The target was an aminoacyl-tRNA synthetase class I anticodon-binding domain-containing protein from bacteria.

Target sequence: MIVKTLQERAKTIREMAEGAAFYFRETIEYDPKAAEKFLTADSAPLFDSLAERLTALEGFTEAEIEKVFNSIMEETGLKLGKIAQPVRVALTGTTISPGIFETMEALGKEATLGRLKAASKHAMGPAGA

Starting nanobody, numbered sequentially along the chain: QVQLQESGGGLVQPGGSLRLSCAASGSKVSADLMGWYRQPPGKQREWVATIYLKGLALYADSVKGRFAISRDNAKNTVYLQMNDLKPEDTAVYYCNAEFDDGYSWGQGTQVTVSS

Computed backbone of the complex, before any changes:
């Protein structure tokens, strides 16, 4: 269950509603500066590789998602931030968000994969050119 | 500062092979990733292959099984072995490299596959 405490949630309902809006959007609008920096042509292969690995997961939990990120880090030599920041922009439109694994678990597999695919297409430029 | 120089392009018959090289100069550290892109005549630039610092290599579907990317970290150099070349592989091939502070792109090398 994502709800931590009702009292804490009640104190910041407006902030939580605004901060959680990306969970319910059909499509993600990207902050232009974040997209320019993180949704580059080189990000597309990373998104595609991540999506393939996530598709294979039977459970879509923080722990299992973290294992996927760790294996990518080991195989590429990239530090977590180099992977997580582009993914944050893909999933939420900005670089300012809660923990990336918690966000992905809360979004669920279908939404996460869809947003990774859309971000990959954005990073490569207009589709069907 | 960082400059990338491609070499190894040329004219080749279908079924032939070429090996492209791209060396980065002016960098004191190895690139986090290096890759190859190509721009076919009249088309947009498209991704071909990427290789990361620790050796993971990724390929576009159109070149899997025919192309092999590799890198020499001591020389900051990336290679693209292109086998079983087809006319649709005709393009200007660009290398790129990502360092902590940004991307560098080469000027391109022409590959022409023609009978």
């Amino acid at each position: 269950m994502i709800v931590k405490t009702l009292q804490e949630r009640a104190k910041t309902i407006r902030e939580m509603a605004e901060g959680a809006a990306f969970y319910f959007r059909e499509t993600i609008e990207y902050d232009p500066k974040a997209a320019e920096k993180f949704l580059t042509a080189d990000s597309a292969p990373l998104f595609d590789s991540l999506a393939e690995r996530l598709t294979a997961l039977e459970g879509f939990t923080e722990a299992e998602i973290e294992k996927v990120f760790n294996s990518i880090m080991e195989e590429t030599g990239l530090k977590l931030g180099k992977i997580a920041q582009p993914v944050r922009v893909a999933l939420t439109g900005t670089t300012i968000s809660p923990g990336i694994f918690e966000t992905m678990e809360a979004l669920g597999k279908e939404a996460t994969l869809g947003r990774l695919k859309a971000a990959s297409k954005h990073a490569m430029g207009p589709a069907g050119a | 500062q960082v400059q990338l120089q491609e070499s190894g392009g040329g004219l080749v018959q279908p079924g032939g092979s070429l090996r492209l090289s791209c060396a980065a100069s002016g960098s004191k550290v190895s690139a986090d990733l290096m890759g190859w892109y190509r721009q076919p005549p009249g088309k947009q630039r498209e991704w071909v292959a990427t290789i990361y610092l620790k050796g993971l290599a990724l390929y576009a579907d159109s070149v899997k099984g025919r192309f092999a990317i590799s890198r020499d970290n001591a020389k900051n150099t990336v290679y693209l072995q292109m086998n079983d070349l087809k006319p649709e592989d005709t393009a200007v091939y660009y290398c790129n490299a990502e360092f902590d502070d940004g991307y560098s792109w080469g000027q391109g090398t022409q590959v022409t596959v023609s009978s």

All structures and changes in binding described here were computed rather than measured.

## Round 1

The starting nanobody, the first parent, received D32V, K54L and L56K. Its D32, in CDR1, had formed a salt bridge with target K82. In CDR2, K54 had rested on target T76 and G77 and shared a backbone hydrogen bond with T76, while L56 had lain against target E75 and T76.

On a first prediction, the combination seemed to hurt binding, and it was dropped. No reliable binding geometry emerged. Loss of the salt bridge or of the leucine's packing could have been responsible, but the effects were not separated.

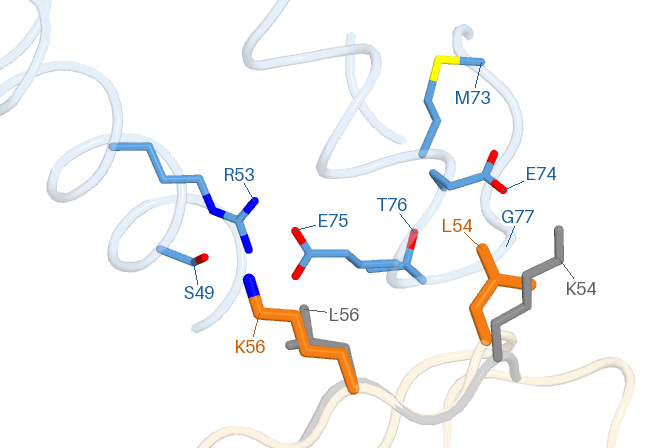
K54L and L56K overlaid on the parent's pose near target E75, T76 and G77, with old side chains in gray, new ones in orange and target residues in blue. In every panel, a dashed line is a polar contact in that particular model; the text follows the consensus of the predictions, so the two can differ.

## Round 2

G55Y placed an aromatic ring at a CDR2 glycine that had only grazed target E75.

Against the parent, the variant lost on predicted affinity and was set aside. It could not be placed confidently on the target. Glycine permits backbone angles that tyrosine disfavors, so the loop's shape may have suffered.

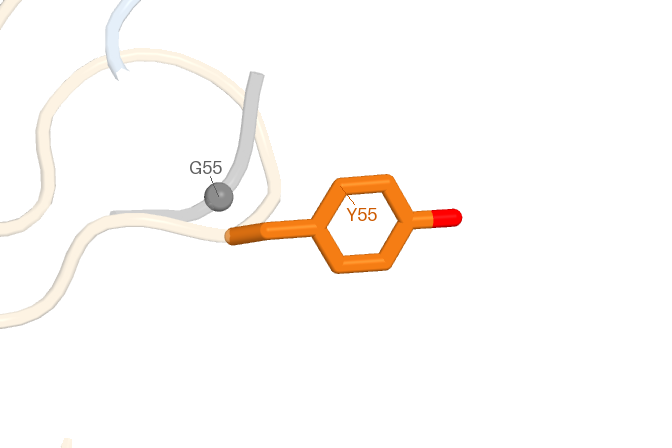
G55Y overlaid on the parent's pose, with no target residue near enough to be drawn.

## Round 3

Y52V shortened a CDR2 side chain that had packed against target T76 and L78.

Introduced into the parent, it produced a loss in computed binding, and the tyrosine was kept. The modelled complex was uncertain, but valine was probably too short to cover the same nonpolar surface.

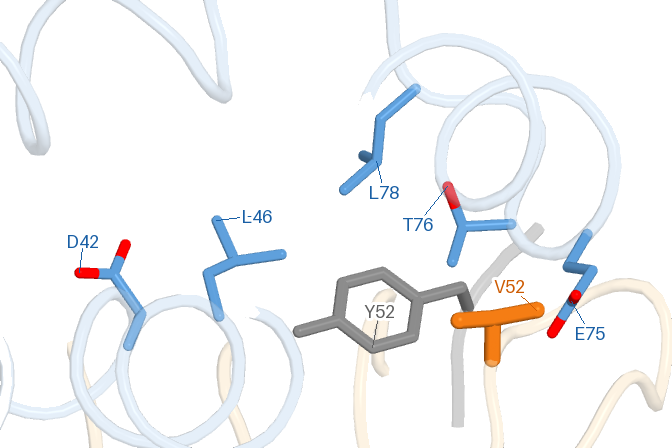
Y52V beside target D42, T76 and L78.

## Round 4

D100Y replaced a CDR3 aspartate that had made only marginal contact with target K82.

Benchmarked against the parent, the variant ranked lower for predicted binding and was discarded. No dependable pose was found. Negative charge near the target's lysine may have been useful even without a close pairing.

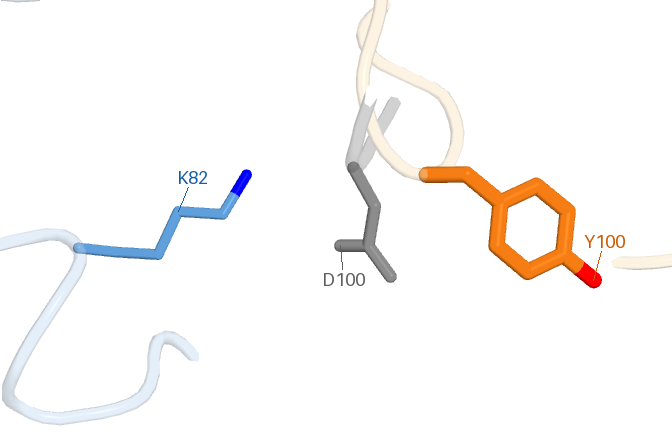
D100Y near target K82.

## Round 5

K54F altered the CDR2 lysine that lay on target T76 and G77 and hydrogen-bonded to T76 through its backbone.

In the model, the substitution appeared to weaken binding, so it was not retained. The variant's placement was unresolved. A rigid ring may have fitted poorly where the two backbones came close together.

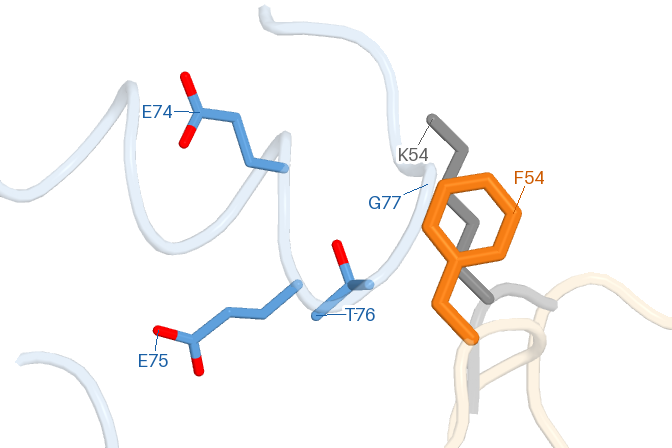
K54F alongside target E74, E75, T76 and G77.

## Round 6

Y52F removed only the hydroxyl from the CDR2 tyrosine that rested on target T76 and L78.

The parent beat this variant on predicted affinity and remained in place. The variant had no trustworthy pose. Since valine had also fared worse, both ring and hydroxyl may have mattered, although the parent's contacts showed no role for the hydroxyl.

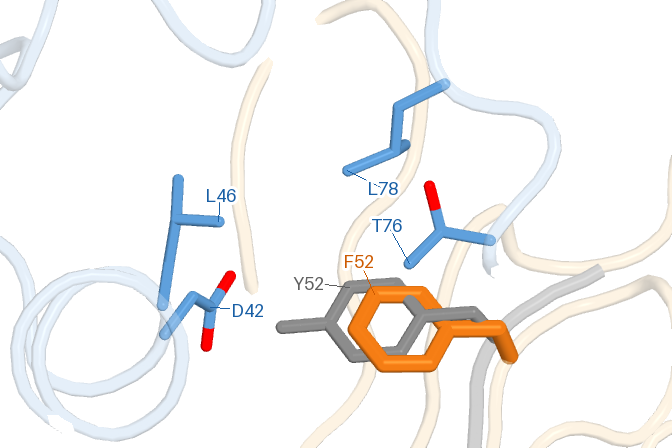
Y52F among target D42, L46, T76 and L78.

## Round 7

Y52L in CDR2 was combined with E98F and Y103F in CDR3. Y52 had packed on target T76 and L78, and Y103 on target T40. E98 had formed a salt bridge with target K82 while sitting near the like charge of target D42.

Together, the substitutions produced a loss in predicted binding and were rejected. No convincing complex was obtained. Removing Y52 had already been unfavorable twice and might have sufficed, although a salt bridge was also sacrificed.

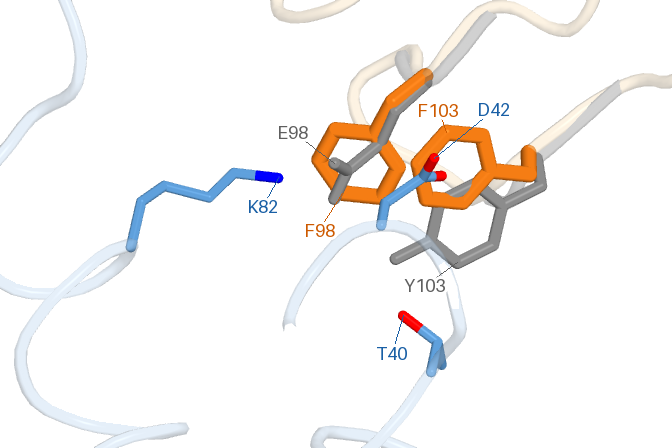
Y103F and E98F overlaid on the parent's pose near target T40, D42 and K82.

## Round 8

L58G removed a CDR2 side chain that had pressed against target P45 and S49.

Compared with the parent, the variant ranked far higher for predicted binding and became the new parent. G58 merely brushed target P45, but contacts changed elsewhere. Binder W47 gained packing on target A41, binder T50 packed on target D42, and binder Y52 formed a hydrogen bond to the D42 backbone. Hydrogen bonds from binder Y37 to the target A41 backbone and from binder N96 to target D42 were lost, as was the unfavorable proximity of binder E98 to D42. The leucine had probably acted as a wedge, and its removal let the nanobody settle differently against this helix.

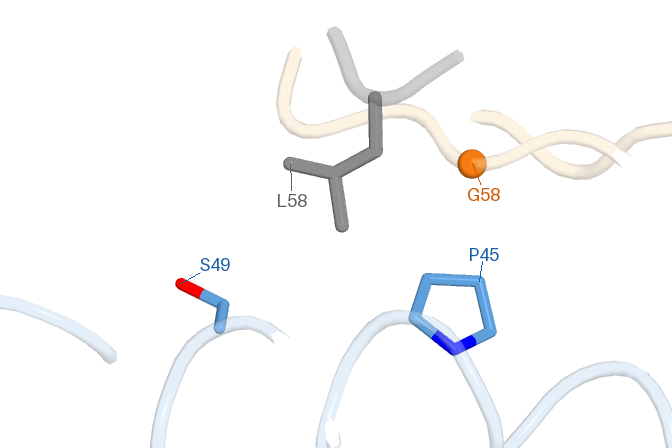
L58G facing target P45 and S49.

## Round 9

D32T, G55I and Y103L changed one residue in each CDR. In the parent, D32 had packed on target L78 and paired with target K82, G55 had skimmed target E75, and Y103 had both packed on and hydrogen-bonded to target D42.

The prediction suggested that this set badly hurt binding, and it was abandoned. Its binding mode was undetermined. The set removed a salt bridge, a hydrogen-bonding group and a flexible glycine, any of which could have contributed.

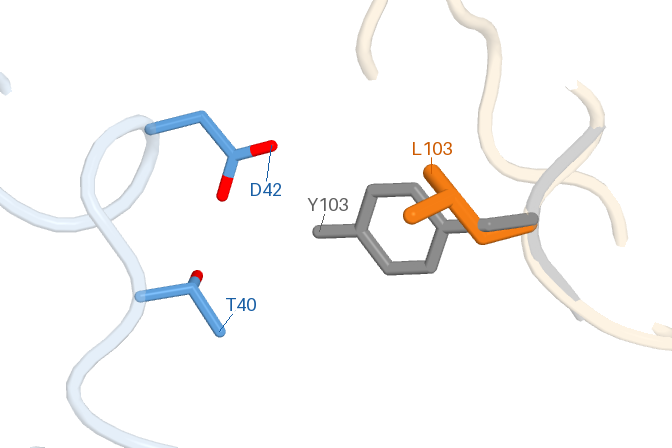
Y103L overlaid on the parent's pose near target T40 and D42.

## Round 10

G58M put a long, flexible side chain on the CDR2 glycine that had lightly touched target P45.

Against the parent, the variant lost heavily on predicted affinity, and glycine stayed. No pose could be assigned with confidence. With leucine and methionine both far behind glycine, the likeliest explanation was a lack of room against the target helix.

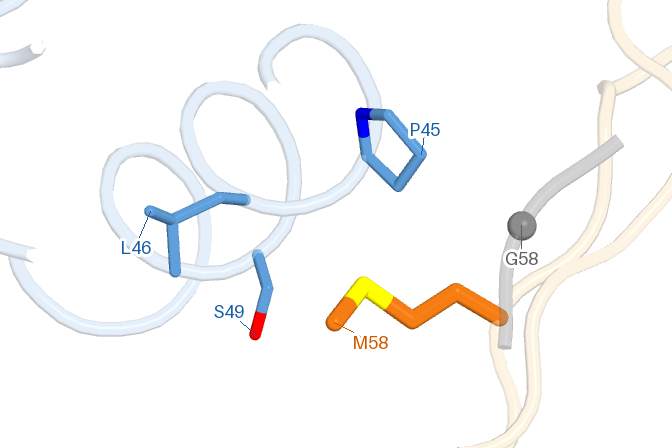
G58M facing target P45, L46 and S49.

## Round 11

T50Y enlarged a CDR2 threonine that had packed against target D42.

Introduced into the parent, it caused a large loss in computed binding and was not kept. The model gave no reliable arrangement of the two proteins. The ring was probably too large for a position already in contact with the helix.

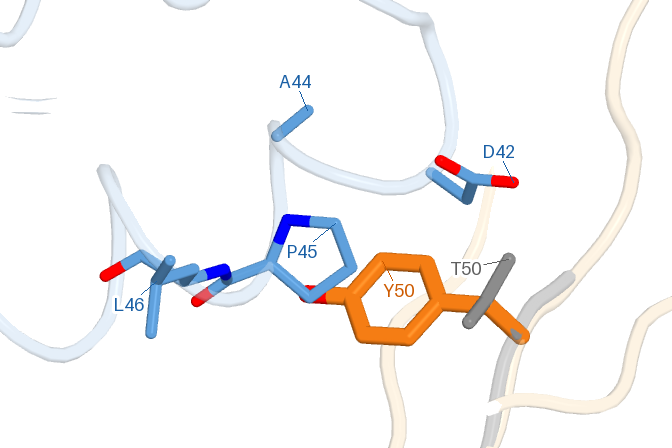
T50Y overlaid on the parent's pose near target D42, A44, P45 and L46.

## Round 12

L33Y replaced a CDR1 leucine that had also packed against target D42.

Benchmarked against the parent, the variant ranked higher for predicted binding and was carried forward. Y33 kept the packing and added a hydrogen bond to D42. Binder Y37 and T50 also gained hydrogen bonds to that aspartate, and Y37 packed against it. A carboxylate enclosed by an interface needs donors to replace water, which probably favored tyrosine over leucine.

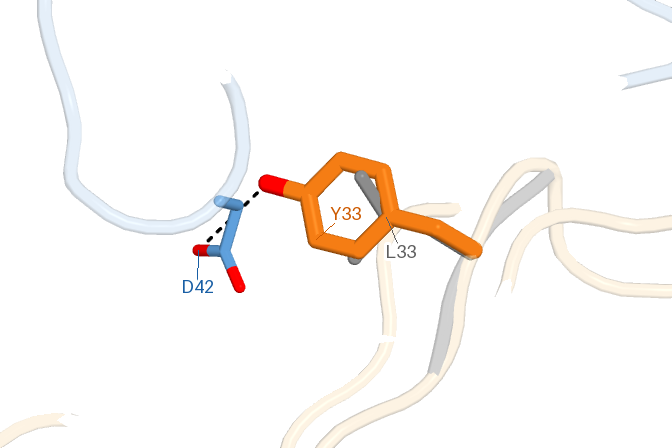
L33Y beside target D42.

## Round 13

Y103Q exchanged a CDR3 tyrosine that had hydrogen-bonded to target D42 for a slimmer polar residue.

In the prediction, the substitution seemed to help binding, and the variant became the parent. Q103 also hydrogen-bonded to D42, so the contacts did not explain the gain. The flexible amide may simply have fitted more easily.

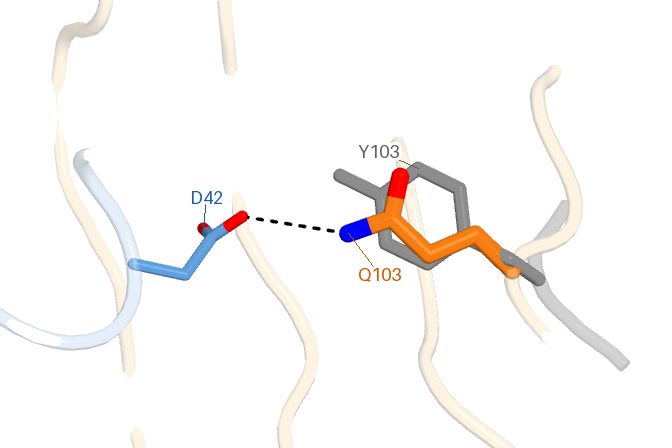
Y103Q beside target D42.

## Round 14

K54G and A57K in CDR2 were combined with F99I in CDR3. K54 had lain along target E74 through G77, with a backbone hydrogen bond to T76. A57 had scarcely reached target P45, and F99 had made no consistent contact with the target.

Against the parent, the variant won on predicted affinity, and all three substitutions were adopted. G54 gave up the lysine's packing but kept the backbone bond, K57 only grazed P45, and I99 still lacked a stable contact. Binder D32 gained packing on target K82. Glycine may have eased the loop's fit, but no single substitution could be credited.

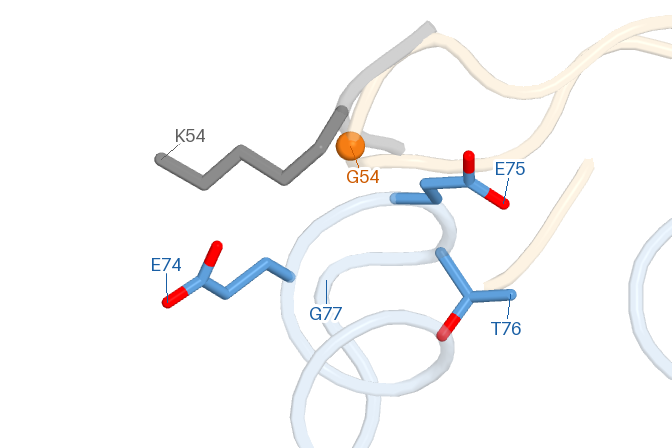
K54G alongside target E74, E75, T76 and G77.

## Round 15

G54Q, L56R and K57R all fell in CDR2. G54 had shared a backbone hydrogen bond with target T76, and K57 had been at the edge of target P45. L56 had packed on target P45, S49, E75 and T76, with a backbone hydrogen bond to E75.

Introduced into the parent, these substitutions produced a large loss in predicted binding and were discarded. No credible pose resulted. Replacing the well-packed leucine with a charged residue was a plausible cause, as was restoring a side chain at position 54, but neither was isolated.

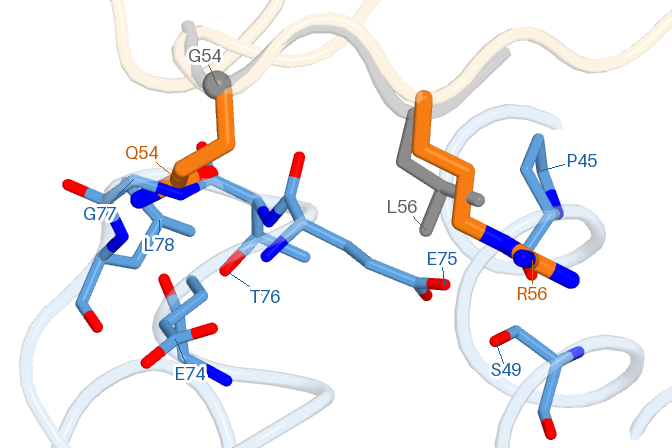
L56R and G54Q overlaid on the parent's pose near target P45, S49, E75, T76 and G77.

## Final design and target preferences

The best design was the round 14 variant, carrying L33Y, K54G, A57K, L58G, F99I and Y103Q. It ranked far above the starting nanobody for predicted binding, and its interface was modelled with confidence.

Final sequence: QVQLQESGGGLVQPGGSLRLSCAASGSKVSADYMGWYRQPPGKQREWVATIYLGGLKGYADSVKGRFAISRDNAKNTVYLQMNDLKPEDTAVYYCNAEIDDGQSWGQGTQVTVSS

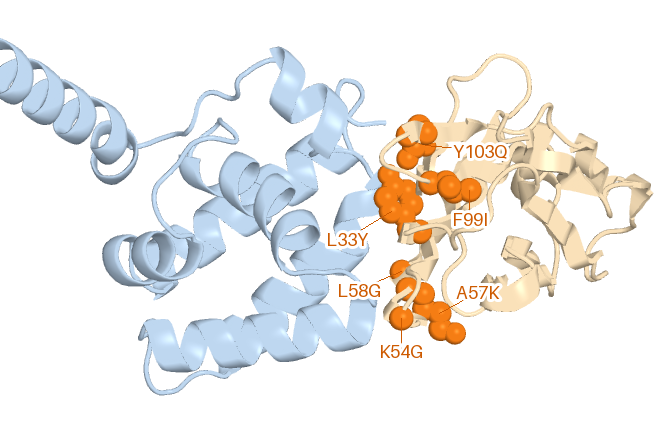
The whole final complex, with the target in pale blue, the nanobody in pale orange and side chains differing from the start as orange spheres.

The predictions favored surrounding target D42 with neutral hydrogen-bond donors. In the final model, binder Y37, T50 and N96 bonded to this aspartate, and Y52 to its backbone. Binder Y33 packed against it, although the hydrogen bonds first seen from Y33 and Q103 were no longer evident.

Nonpolar packing came from binder W47 on target A41, P45 and M124, from Y52 on target P45, T76 and L78, and from L56 on target P45, S49, E75 and T76. Binder residues 53 to 56 held target E75 and T76 through backbone hydrogen bonds, while binder D32 and D101 formed salt bridges with target K82.

Overall, the predictions favored a nanobody with glycine at 58, tyrosine at 33 and 52, a compact residue at 50, glutamine at 103 and acidic side chains near target K82. They disfavored bulk at 50 and 58, aromatic rings at 54, 55 and 100, and every tested replacement of Y52. Support for glycine at 54 and for retaining D32 and L56 was less direct, since it came from combined substitutions.